An antibody that settles on this site has to satisfy several kinds of chemistry at once. The target, UPF0235 protein DRP83_01880 from a Planctomycetota bacterium, offers charged side chains of both signs, small hydrophobic patches on its strands, and loops rich in glycine that give a side chain little to hold. The binder is an antibody Fv, made of a VH and a VL chain. All the structures here, and every effect on binding, come from a prediction model; none has been measured in a laboratory.

Target sequence: MKDIDKLDIRDVPGGAVVAVKVTANSSRDKVLGVLGGALKIATATAPERGRANRAIAEILARSLGVSRRDVAVSAGLTSPHKEFTVSGISAGWLREKLEQV

Starting binder, VH then VL: VH: EVQLQESGPSLVKPSQTLSLTCSVTGDSVTSRGWSWIRKFPGNKLEYMGYIIINGDTYYHPSLKSRISITRDTSKNQHYLQLSSVTTEDTATYYCANFWGDYWGEGTLVTVSA VL: DIVLTQSPATLSVTPGDSVSLSCRASQSVEAFLHWYQQKSHESPRLLIKYASILDSGIPSRFSGSGSGTDFTLSINSVETEDFGMYFCQQARENPLTFGGGTKLEIK

In silico complex, binder last:
Amino acid sequence: MKDIDKLDIRDVPGGAVVAVKVTANSSRDKVLGVLGGALKIATATAPERGRANRAIAEILARSLGVSRRDVAVSAGLTSPHKEFTVSGISAGWLREKLEQV
Amino acid sequence: EVQLQESGPSLVKPSQTLSLTCSVTGDSVTSRGWSWIRKFPGNKLEYMGYIIINGDTYYHPSLKSRISITRDTSKNQHYLQLSSVTTEDTATYYCANFWGDYWGEGTLVTVSA
Amino acid sequence: DIVLTQSPATLSVTPGDSVSLSCRASQSVEAFLHWYQQKSHESPRLLIKYASILDSGIPSRFSGSGSGTDFTLSINSVETEDFGMYFCQQARENPLTFGGGTKLEIK
């Protein structure tokens, strides 16, 4: 993935936090790349009542090869500028896995 | 479905090493982070430590000289060792995944002369 | 260490009441605050992750709110299976810590 070295990822206890920019009402669910320090993700899901957040978590989990239960929105619940926490891994591990996407 | 089962002694003498096994089914032991938590008499919970996917560990500072968390990929298990136990280590010991949505049943360990 | 102070220590209610349980952190944990339920003779059960997100399979009568240092677990219309212990746990900083718990009991 281009510009992965510019993606904002930080360590937290037992996991890592990644910055995400969400584009709702897209034609499909897709990881678009890195822009402005955030991972851009498109979702066809409407941004209501946490549905988009769950869809983004599922997209991330598939892209990283981790369980959906290990990925959750941790900031920006109602904003297109979000943070997602992936548990059980380090920030270095997360960046390495995303390079392979 | 991920399932966790603790095993090990229910009685340990002071100064001995407590060794517990967590058997994992439904997932690889290297695909997640794993934790050990204990519950003391009086309903106090202590997060003892954890291991993440790359094998790095974190231990509670009060236990750091006595605790070890390891895993064995071929047996799909992870382990707790706590050395030099005292009666204050009497607790129910739980294994869990790091996120805490899968827990073993817990095992009561009594440290008594 | 980040200390989590839960209040009240004990909450006695009648089924059907709505209740709120408090957890206060000694310093900001942002949204890295989880809630667990533990009934007698059971393992802890994750209810709420990251302050406000219900774990899969948790009834919608449970909700969480707050960020920073002040957090609330709310139970709308308590049911008989809800009695037991409730713990908050912070995941912002090592060592990971639990609150002292709130016992929810029948009046």
């Amino acid at each position: 993935m281009k510009d992965i070295d510019k993606l904002d990822i930080r360590d937290v206890p037992g996991g890592a936090v990644v910055a995400v920019k969400v584009t709702a009402n897209s034609s499909r669910d897709k990881v678009l790349g890195v822009l402005g320090g955030a991972l851009k993700i498109a979702t066809a899901t409407a941004p209501e009542r946490g549905r988009a957040n769950r869809a983004i978590a599922e997209i991330l989990a598939r892209s990283l090869g981790v369980s959906r239960r290990d990925v959750a929105v941790s900031a920006g619940l109602t904003s297109p500028h979000k943070e997602f926490t992936v548990s059980g891994i380090s920030a270095g591990w997360l960046r390495e896995k995303l390079e392979q996407v | 479905e991920v399932q966790l089962q603790e095993s090990g002694p229910s009685l340990v003498k002071p100064s001995q090493t407590l060794s517990l096994t967590c058997s994992v089914t439904g997932d690889s032991v290297t695909s997640r982070g794993w934790s050990w938590i204990r519950k003391f008499p009086g309903n106090k919970l202590e997060y003892m430590g954890y291991i993440i996917i790359n094998g790095d560990t974190y231990y509670h500072p009060s236990l750091k000289s006595r605790i070890s968390i390891t895993r064995d990929t071929s047996k799909n298990q992870h382990y707790l060792q706590l050395s030099s136990v005292t009666t204050e280590d009497t607790a129910t010991y739980y294994c869990a995944n790091f996120w805490g949505d899968y827990w073993g049943e817990g095992t009561l360990v009594t440290v008594s002369a | 260490d980040i200390v989590l102070t839960q209040s009240p220590a004990t909450l006695s209610v009648t089924p059907g009441d709505s209740v709120s349980l408090s957890c206060r952190a000694s310093q900001s944990v942002e949204a890295f605050l989880h809630w667990y339920q533990q009934k007698s003779h059971e393992s802890p059960r994750l209810l709420i992750k990251y302050a406000s997100i219900l774990d899969s399979g948790i009834p919608s009568r449970f909700s969480g709110s707050g960020s920073g240092t002040d957090f609330t677990l709310s139970i709308n219309s308590v049911e008989t299976e809800d009695f037991g212990m409730y713990f908050c746990q912070q995941a912002r900083e090592n060592p990971l810590t639990f609150g002292g718990g709130t016992k929810l009991e029948i009046k």

Residues are numbered sequentially along each chain. On the target, Arg10, Arg69 and Asp70 carry the charges. Val12, Val17, Ala72 and Val73 form greasy strand surface, while Pro13, Gly14 and the stretch from Gly88 to Ser90 lie in loops, with the aromatic Trp93 nearby. In each trial, a substitution is made in the parent, the best design so far, and replaces it only if the prediction improves.

Is p.Arg32Asn in VH expected to increase the affinity of the binder for the target?

Prediction: No; a large decrease is expected, and the parent stays as it is. Arg32, in CDR-H1, forms a salt bridge with target Asp70 and a hydrogen bond to target Ser67. With Asn32 the model no longer places this residue confidently, so its new contacts can't be read. A likely reason for the drop is that Asn is neutral and can't replace the charge pairing with Asp70.

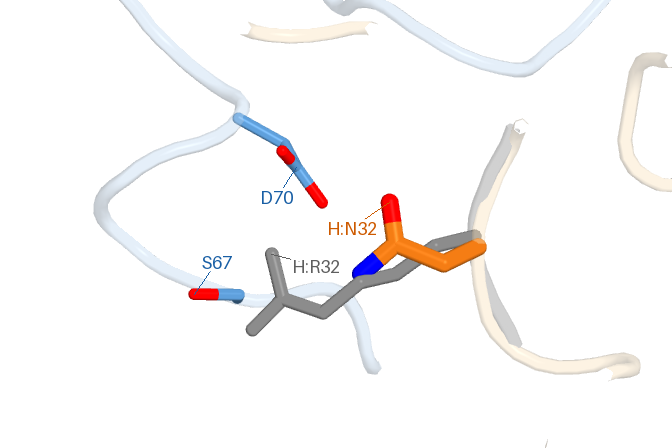
Close-up of VH p.Arg32Asn laid onto the parent's pose, with the old side chain in gray, the new one in orange, and target Ser67 and Asp70 in blue. Each close-up shows one of several predicted models, with close polar atoms joined by dashes; a bond that most other predictions lack is treated as absent in the text.

Is the effect of p.Gly33Asn in VH on affinity positive, negative, or null?

Prediction: Negative, plainly so, and the parent is kept. Gly33 sits next to Arg32 in CDR-H1 and makes only slight contact with target Gly88. Asn33 has no confidently predicted position. Since glycine has no side chain, the added bulk may be hard to fit where the chains already lie close, though the contacts can't confirm this.

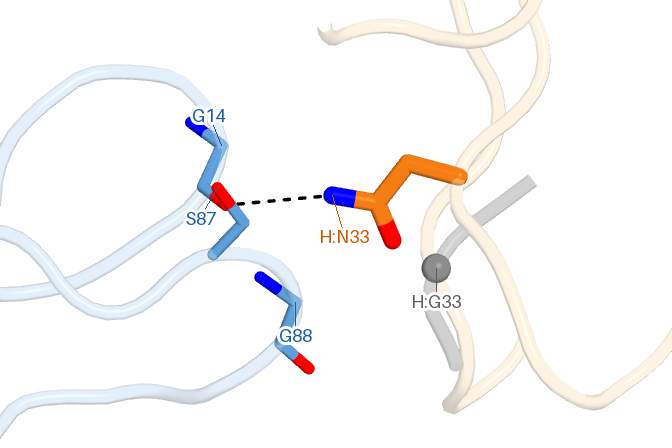
Close-up of VH p.Gly33Asn with target Gly14, Ser87 and Gly88.

Is p.Ile53Leu in VL harmful or helpful to the complex with the target?

Prediction: Helpful, by a large margin, so the substitution is carried forward into a new parent. Ile53, in CDR-L2, packs against target Val73. Leu53 touches Ala72 and Val73 only lightly. Leucine keeps the hydrophobic character that suits this patch, but the contacts look no stronger than before, so they don't explain the size of the gain.

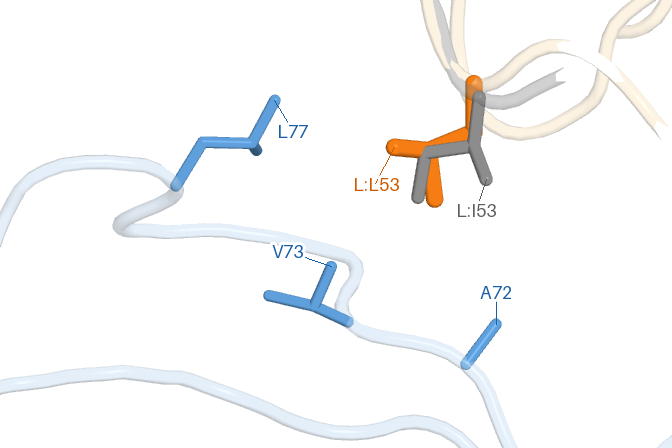
Close-up of VL p.Ile53Leu with target Ala72, Val73 and Leu77.

What would you expect if p.Arg32Val in VH were applied to the binder and then tested against the target?

Prediction: Expect much weaker binding; the parent is unchanged. Arg32 again starts with its salt bridge to target Asp70 and its hydrogen bond to Ser67. Val32, like Asn32 before it, gets no confident placement. Valine is hydrophobic and uncharged, so it can make neither interaction. Two quite different neutral residues now fail here, which suggests that the positive charge matters.

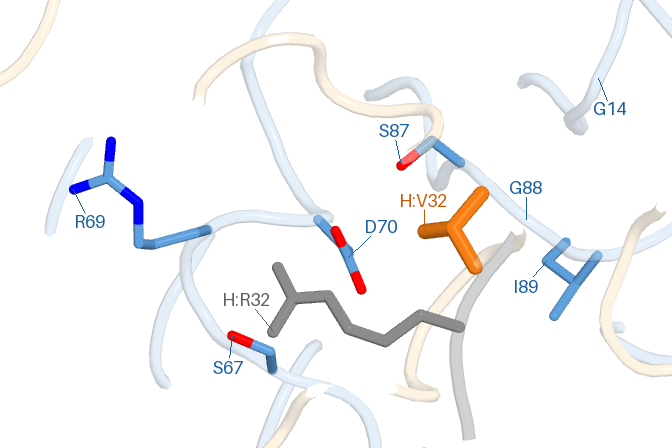
Close-up of VH p.Arg32Val laid onto the parent's pose, with target Gly14, Ser67, Arg69, Asp70, Ser87, Gly88 and Ile89.

Does p.Tyr50Gly in VH make this binder a better binder?

Prediction: No, a far worse one, and the parent stands. Tyr50, in CDR-H2, packs over target Pro13 and Gly14, and its side chain hydrogen-bonds to the backbone of Gly14. Gly50 isn't confidently placed. The probable cause is simple: glycine has no side chain, so both the aromatic packing and that hydrogen bond have nothing to come from.

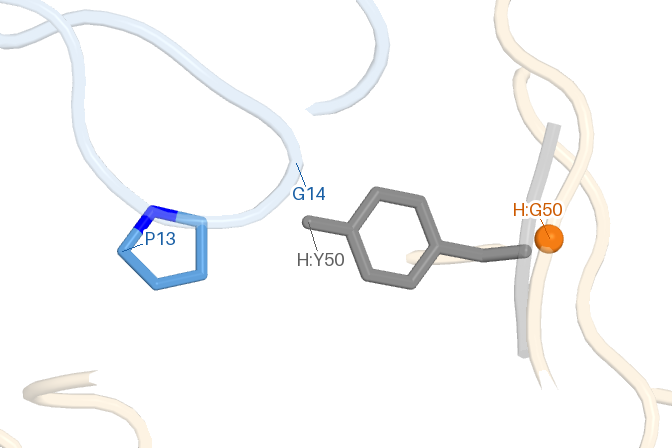
Close-up of VH p.Tyr50Gly laid onto the parent's pose, with target Pro13 and Gly14.

Does p.Glu30Ala in VL weaken the interaction between the binder and the target?

Prediction: Yes, it weakens the interaction severely, and the parent is retained. Glu30, in CDR-L1, forms a salt bridge with target Arg10. Ala30 has no lasting contact with the target. Elsewhere, VH Arg32 loses its hydrogen bond to Ser67 and VH Ile52 its packing on Ile89. The lost charge pair is the likeliest cause, since alanine leaves Arg10 without its partner.

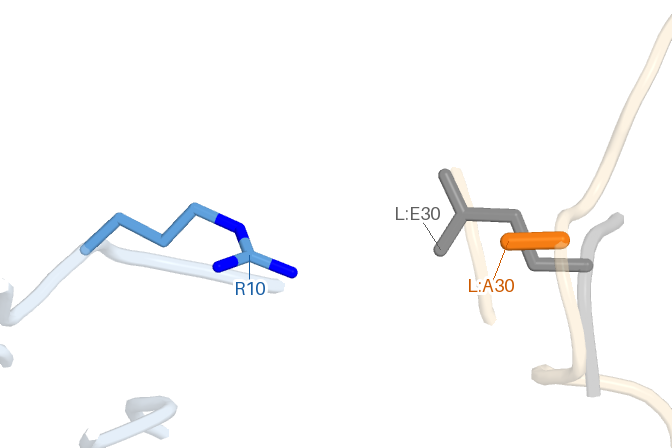
Close-up of VL p.Glu30Ala with target Arg10.

Is p.Ile53Leu in VH expected to increase the affinity of the binder for the target?

Prediction: No; a large decrease is expected, so the parent holds. This is position 53 of VH, in CDR-H2, not the VL position met earlier. Ile53 pairs backbone to backbone with target Gly88 and packs on Gly88 and Ile89. Leu53 keeps all of these contacts, and VH Trp99 even gains a hydrogen bond to the backbone of Arg69. The contacts therefore leave the loss unexplained.

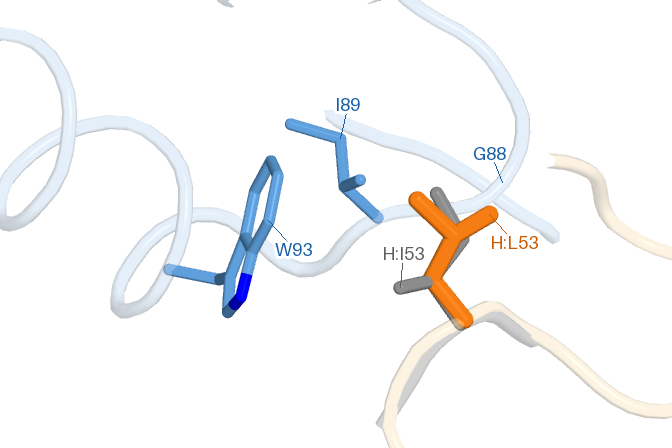
Close-up of VH p.Ile53Leu with target Gly88, Ile89 and Trp93.

Is the effect of p.Leu53Arg in VL on affinity positive, negative, or null?

Prediction: Negative, and strongly; the parent keeps Leu53. That leucine rests lightly against target Ala72 and Val73. Arg53 can't be placed with confidence. A long, charged side chain is probably a poor match for a small hydrophobic patch, particularly one with the positively charged Arg69 nearby.

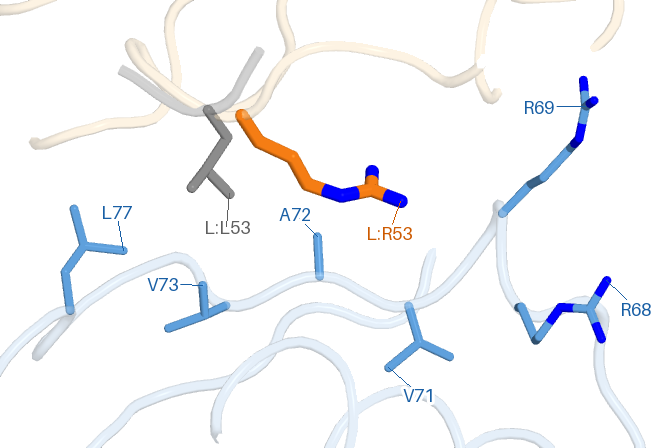
Close-up of VL p.Leu53Arg with target Arg68, Arg69, Val71, Ala72, Val73 and Leu77.

Is p.Lys49Gln in VL harmful or helpful to the complex with the target?

Prediction: Harmful, to a plain degree, and the parent remains. Lys49 is a framework residue that just grazes target Arg69 and Ala72; Gln49 keeps no steady contact. VH Arg32 also loses its hydrogen bond to Ser67, while VH Trp99 gains one to the backbone of Arg69. Removing a positive charge near Arg69 might seem favorable, yet the prediction disagrees, and these small changes explain it only in part.

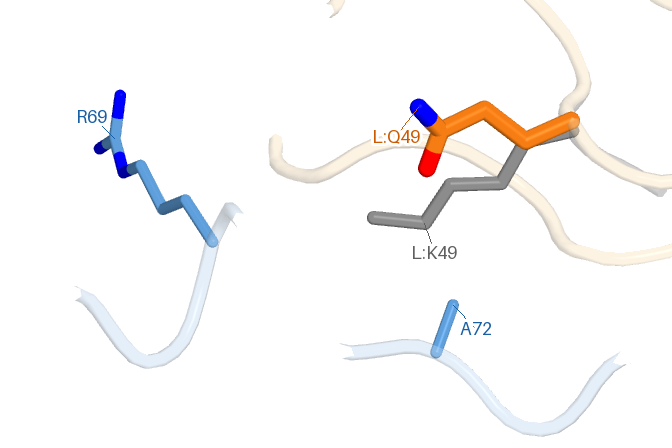
Close-up of VL p.Lys49Gln with target Arg69 and Ala72.

What would you expect if p.Asn54Glu in VH were applied to the binder and then tested against the target?

Prediction: Expect stronger binding, by a plain margin; Glu54 joins the parent. Asn54, in CDR-H2, only brushes target Ser90. Glu54 hydrogen-bonds to the side chain and backbone of Ser90 and packs on Ser90 and Trp93. Some contacts vanish elsewhere: Arg32 with Ser67, Tyr50 with Pro13, and Trp99 with Val71, all from VH. The longer side chain probably reaches more of the target, which appears to outweigh those losses.

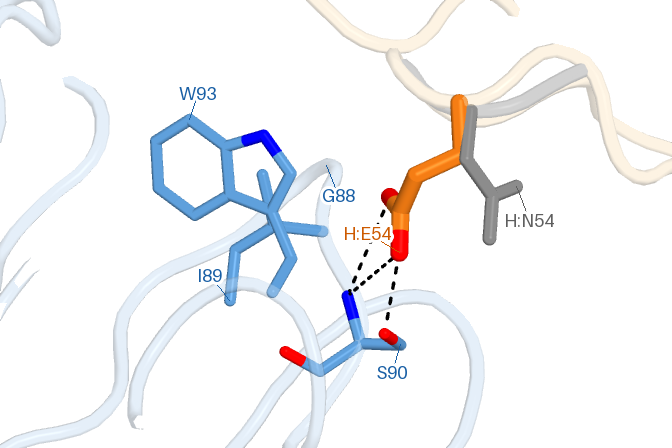
Close-up of VH p.Asn54Glu with target Gly88, Ile89, Ser90 and Trp93.

Does p.Arg92Tyr in VL make this binder a better binder?

Prediction: No, it's about the same, so the parent isn't replaced. Arg92, in CDR-L3, meets target Pro13 only slightly, and Tyr92 does likewise. VH Tyr50 regains packing on Pro13 and VH Trp99 on Val71, without a predicted benefit. A residue at the edge of the contact probably has little influence, whether it is charged or aromatic.

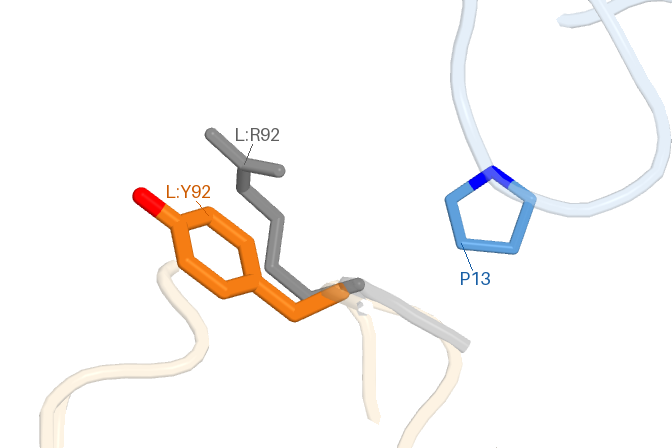
Close-up of VL p.Arg92Tyr with target Pro13.

Does p.Asp101Trp in VH weaken the interaction between the binder and the target?

Prediction: No, the interaction is essentially unaffected, and the parent keeps Asp101. This CDR-H3 residue forms a salt bridge with target Arg69. Trp101 gives that up and packs on Arg69 instead. Arginine can pair with an acid or lie against an aromatic ring, so one interaction may roughly compensate for the other.

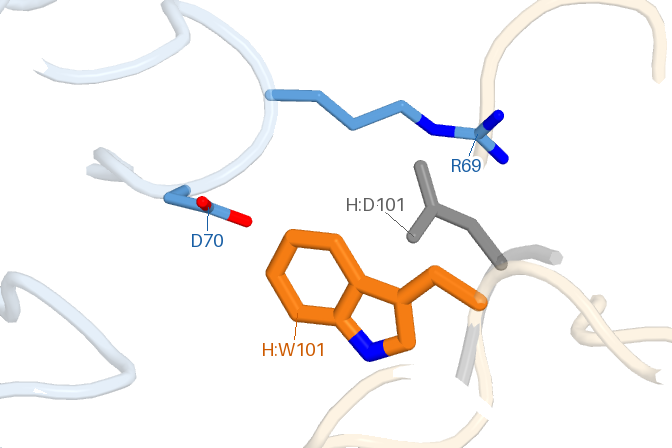
Close-up of VH p.Asp101Trp with target Arg69 and Asp70.

Is p.Trp99Asn in VH expected to increase the affinity of the binder for the target?

Prediction: Yes, a plain increase is expected, and Asn99 enters the parent. Trp99, in CDR-H3, packs on target Asp70 and Ser87. Asn99 instead hydrogen-bonds to Asp70 and to the backbone of Arg69, while VH Tyr50 recovers its packing on Pro13. A small polar side chain probably suits these polar surroundings better than a large, mostly hydrophobic one.

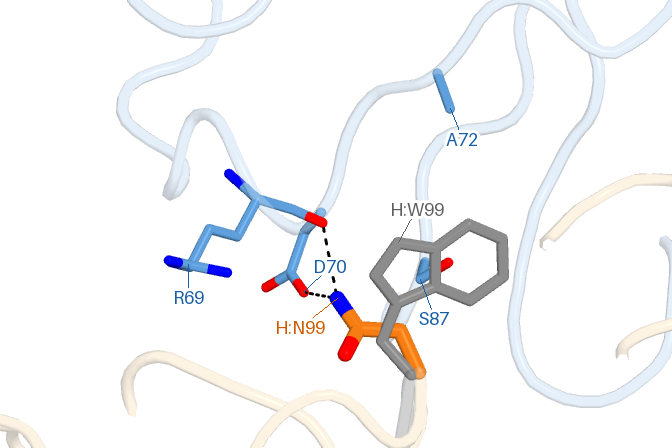
Close-up of VH p.Trp99Asn with target Arg69, Asp70, Ala72 and Ser87.

Is the effect of p.Ile52Lys in VH on affinity positive, negative, or null?

Prediction: Null, or close to it; the parent keeps Ile52. From CDR-H2, Ile52 packs on target Gly14, Gly88 and Ile89, and Lys52 packs on the same three residues. The hydrocarbon part of lysine can probably stand in for isoleucine, while its charge finds no listed partner that would add to binding.

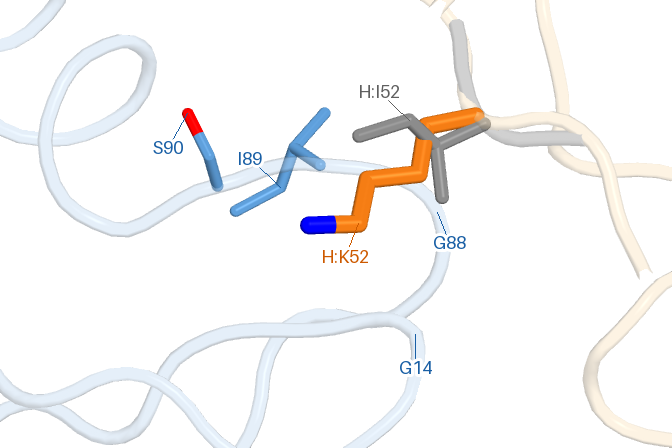
Close-up of VH p.Ile52Lys with target Gly14, Gly88, Ile89 and Ser90.

Is p.Glu54Gln in VH harmful or helpful to the complex with the target?

Prediction: Neither; it is roughly neutral, and Glu54 stays in the parent. Glu54 packs on target Ile89 and Trp93 and makes hydrogen bonds to the side chain and backbone of Ser90. Gln54 keeps the packing but loses both hydrogen bonds. The reach and packing of a longer side chain may therefore matter more here than the negative charge or the bonds to Ser90.

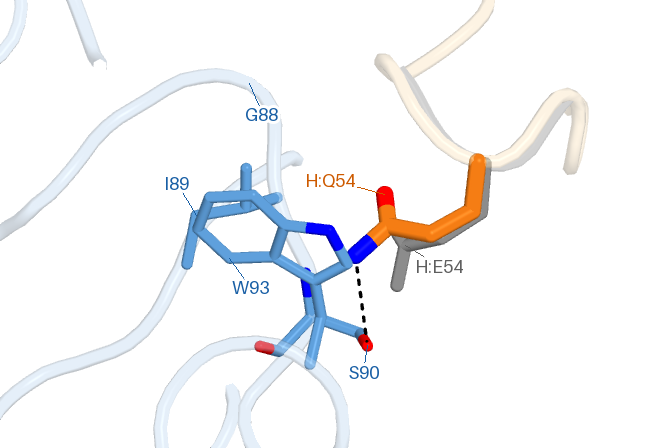
Close-up of VH p.Glu54Gln with target Gly88, Ile89, Ser90 and Trp93.

What would you expect if p.Ile53Ser in VH were applied to the binder and then tested against the target?

Prediction: Expect roughly unchanged binding, with Ile53 left in the parent. Ile53 packs on target Gly88 and Ile89 and pairs with Gly88 through its backbone. Ser53 keeps the backbone pairing, loses the packing, and adds a hydrogen bond from its side chain to the backbone of Gly88. VH Glu54 also packs on Ser90. The polar gain probably offsets the hydrophobic loss.

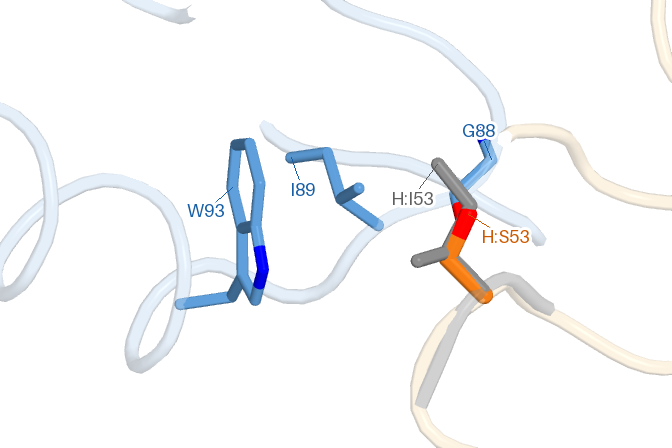
Close-up of VH p.Ile53Ser with target Gly88, Ile89 and Trp93.

The best design is therefore the starting binder with p.Ile53Leu in VL + p.Asn54Glu in VH + p.Trp99Asn in VH. It is predicted to bind far better than the start, with a confidently modelled interface.

Final binder, VH then VL: VH: EVQLQESGPSLVKPSQTLSLTCSVTGDSVTSRGWSWIRKFPGNKLEYMGYIIIEGDTYYHPSLKSRISITRDTSKNQHYLQLSSVTTEDTATYYCANFNGDYWGEGTLVTVSA VL: DIVLTQSPATLSVTPGDSVSLSCRASQSVEAFLHWYQQKSHESPRLLIKYASLLDSGIPSRFSGSGSGTDFTLSINSVETEDFGMYFCQQARENPLTFGGGTKLEIK

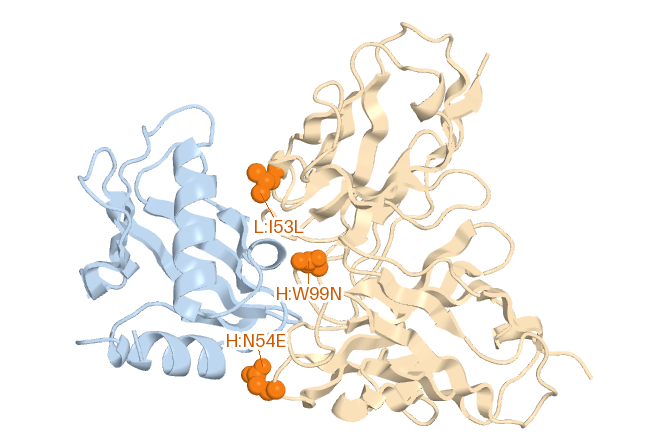
The whole final complex, with the target in pale blue, the binder in pale orange, and the side chains that differ from the start as orange spheres.

What does this target want from a binder? The predictions favor matching its charges first. VH Arg32 should stay positive to face Asp70, since neutral Asn and Val both fare far worse, and VL Glu30 should stay acidic to face Arg10. Arg69 is less demanding: at VH position 101, an acid and an aromatic ring score about equally.

Over Pro13 and Gly14, an aromatic side chain at VH position 50 is favored over none at all. VL position 53 calls for a hydrophobic residue against Ala72 and Val73, with leucine preferred to isoleucine for reasons the contacts don't show; arginine is best avoided. VH position 99 favors small, polar Asn over Trp beside Arg69 and Asp70.

Along the loop from Gly88 to Ser90, VH position 54 favors a longer side chain that reaches Trp93, and Glu and Gln do about equally well. VH position 52 accepts Ile or Lys. At VH position 53, Ile remains a sound choice: Ser is tolerated in the later parent, whereas Leu is strongly disfavored in an earlier one, without a clear cause.

It also seems wise to avoid bulk at VH Gly33 and to keep VL Lys49, while VL position 92 appears permissive. Other contact residues, such as VH Phe98 and VL Phe32, Tyr50 and Leu96, are never varied here, so their importance remains an inference from the modelled contacts alone.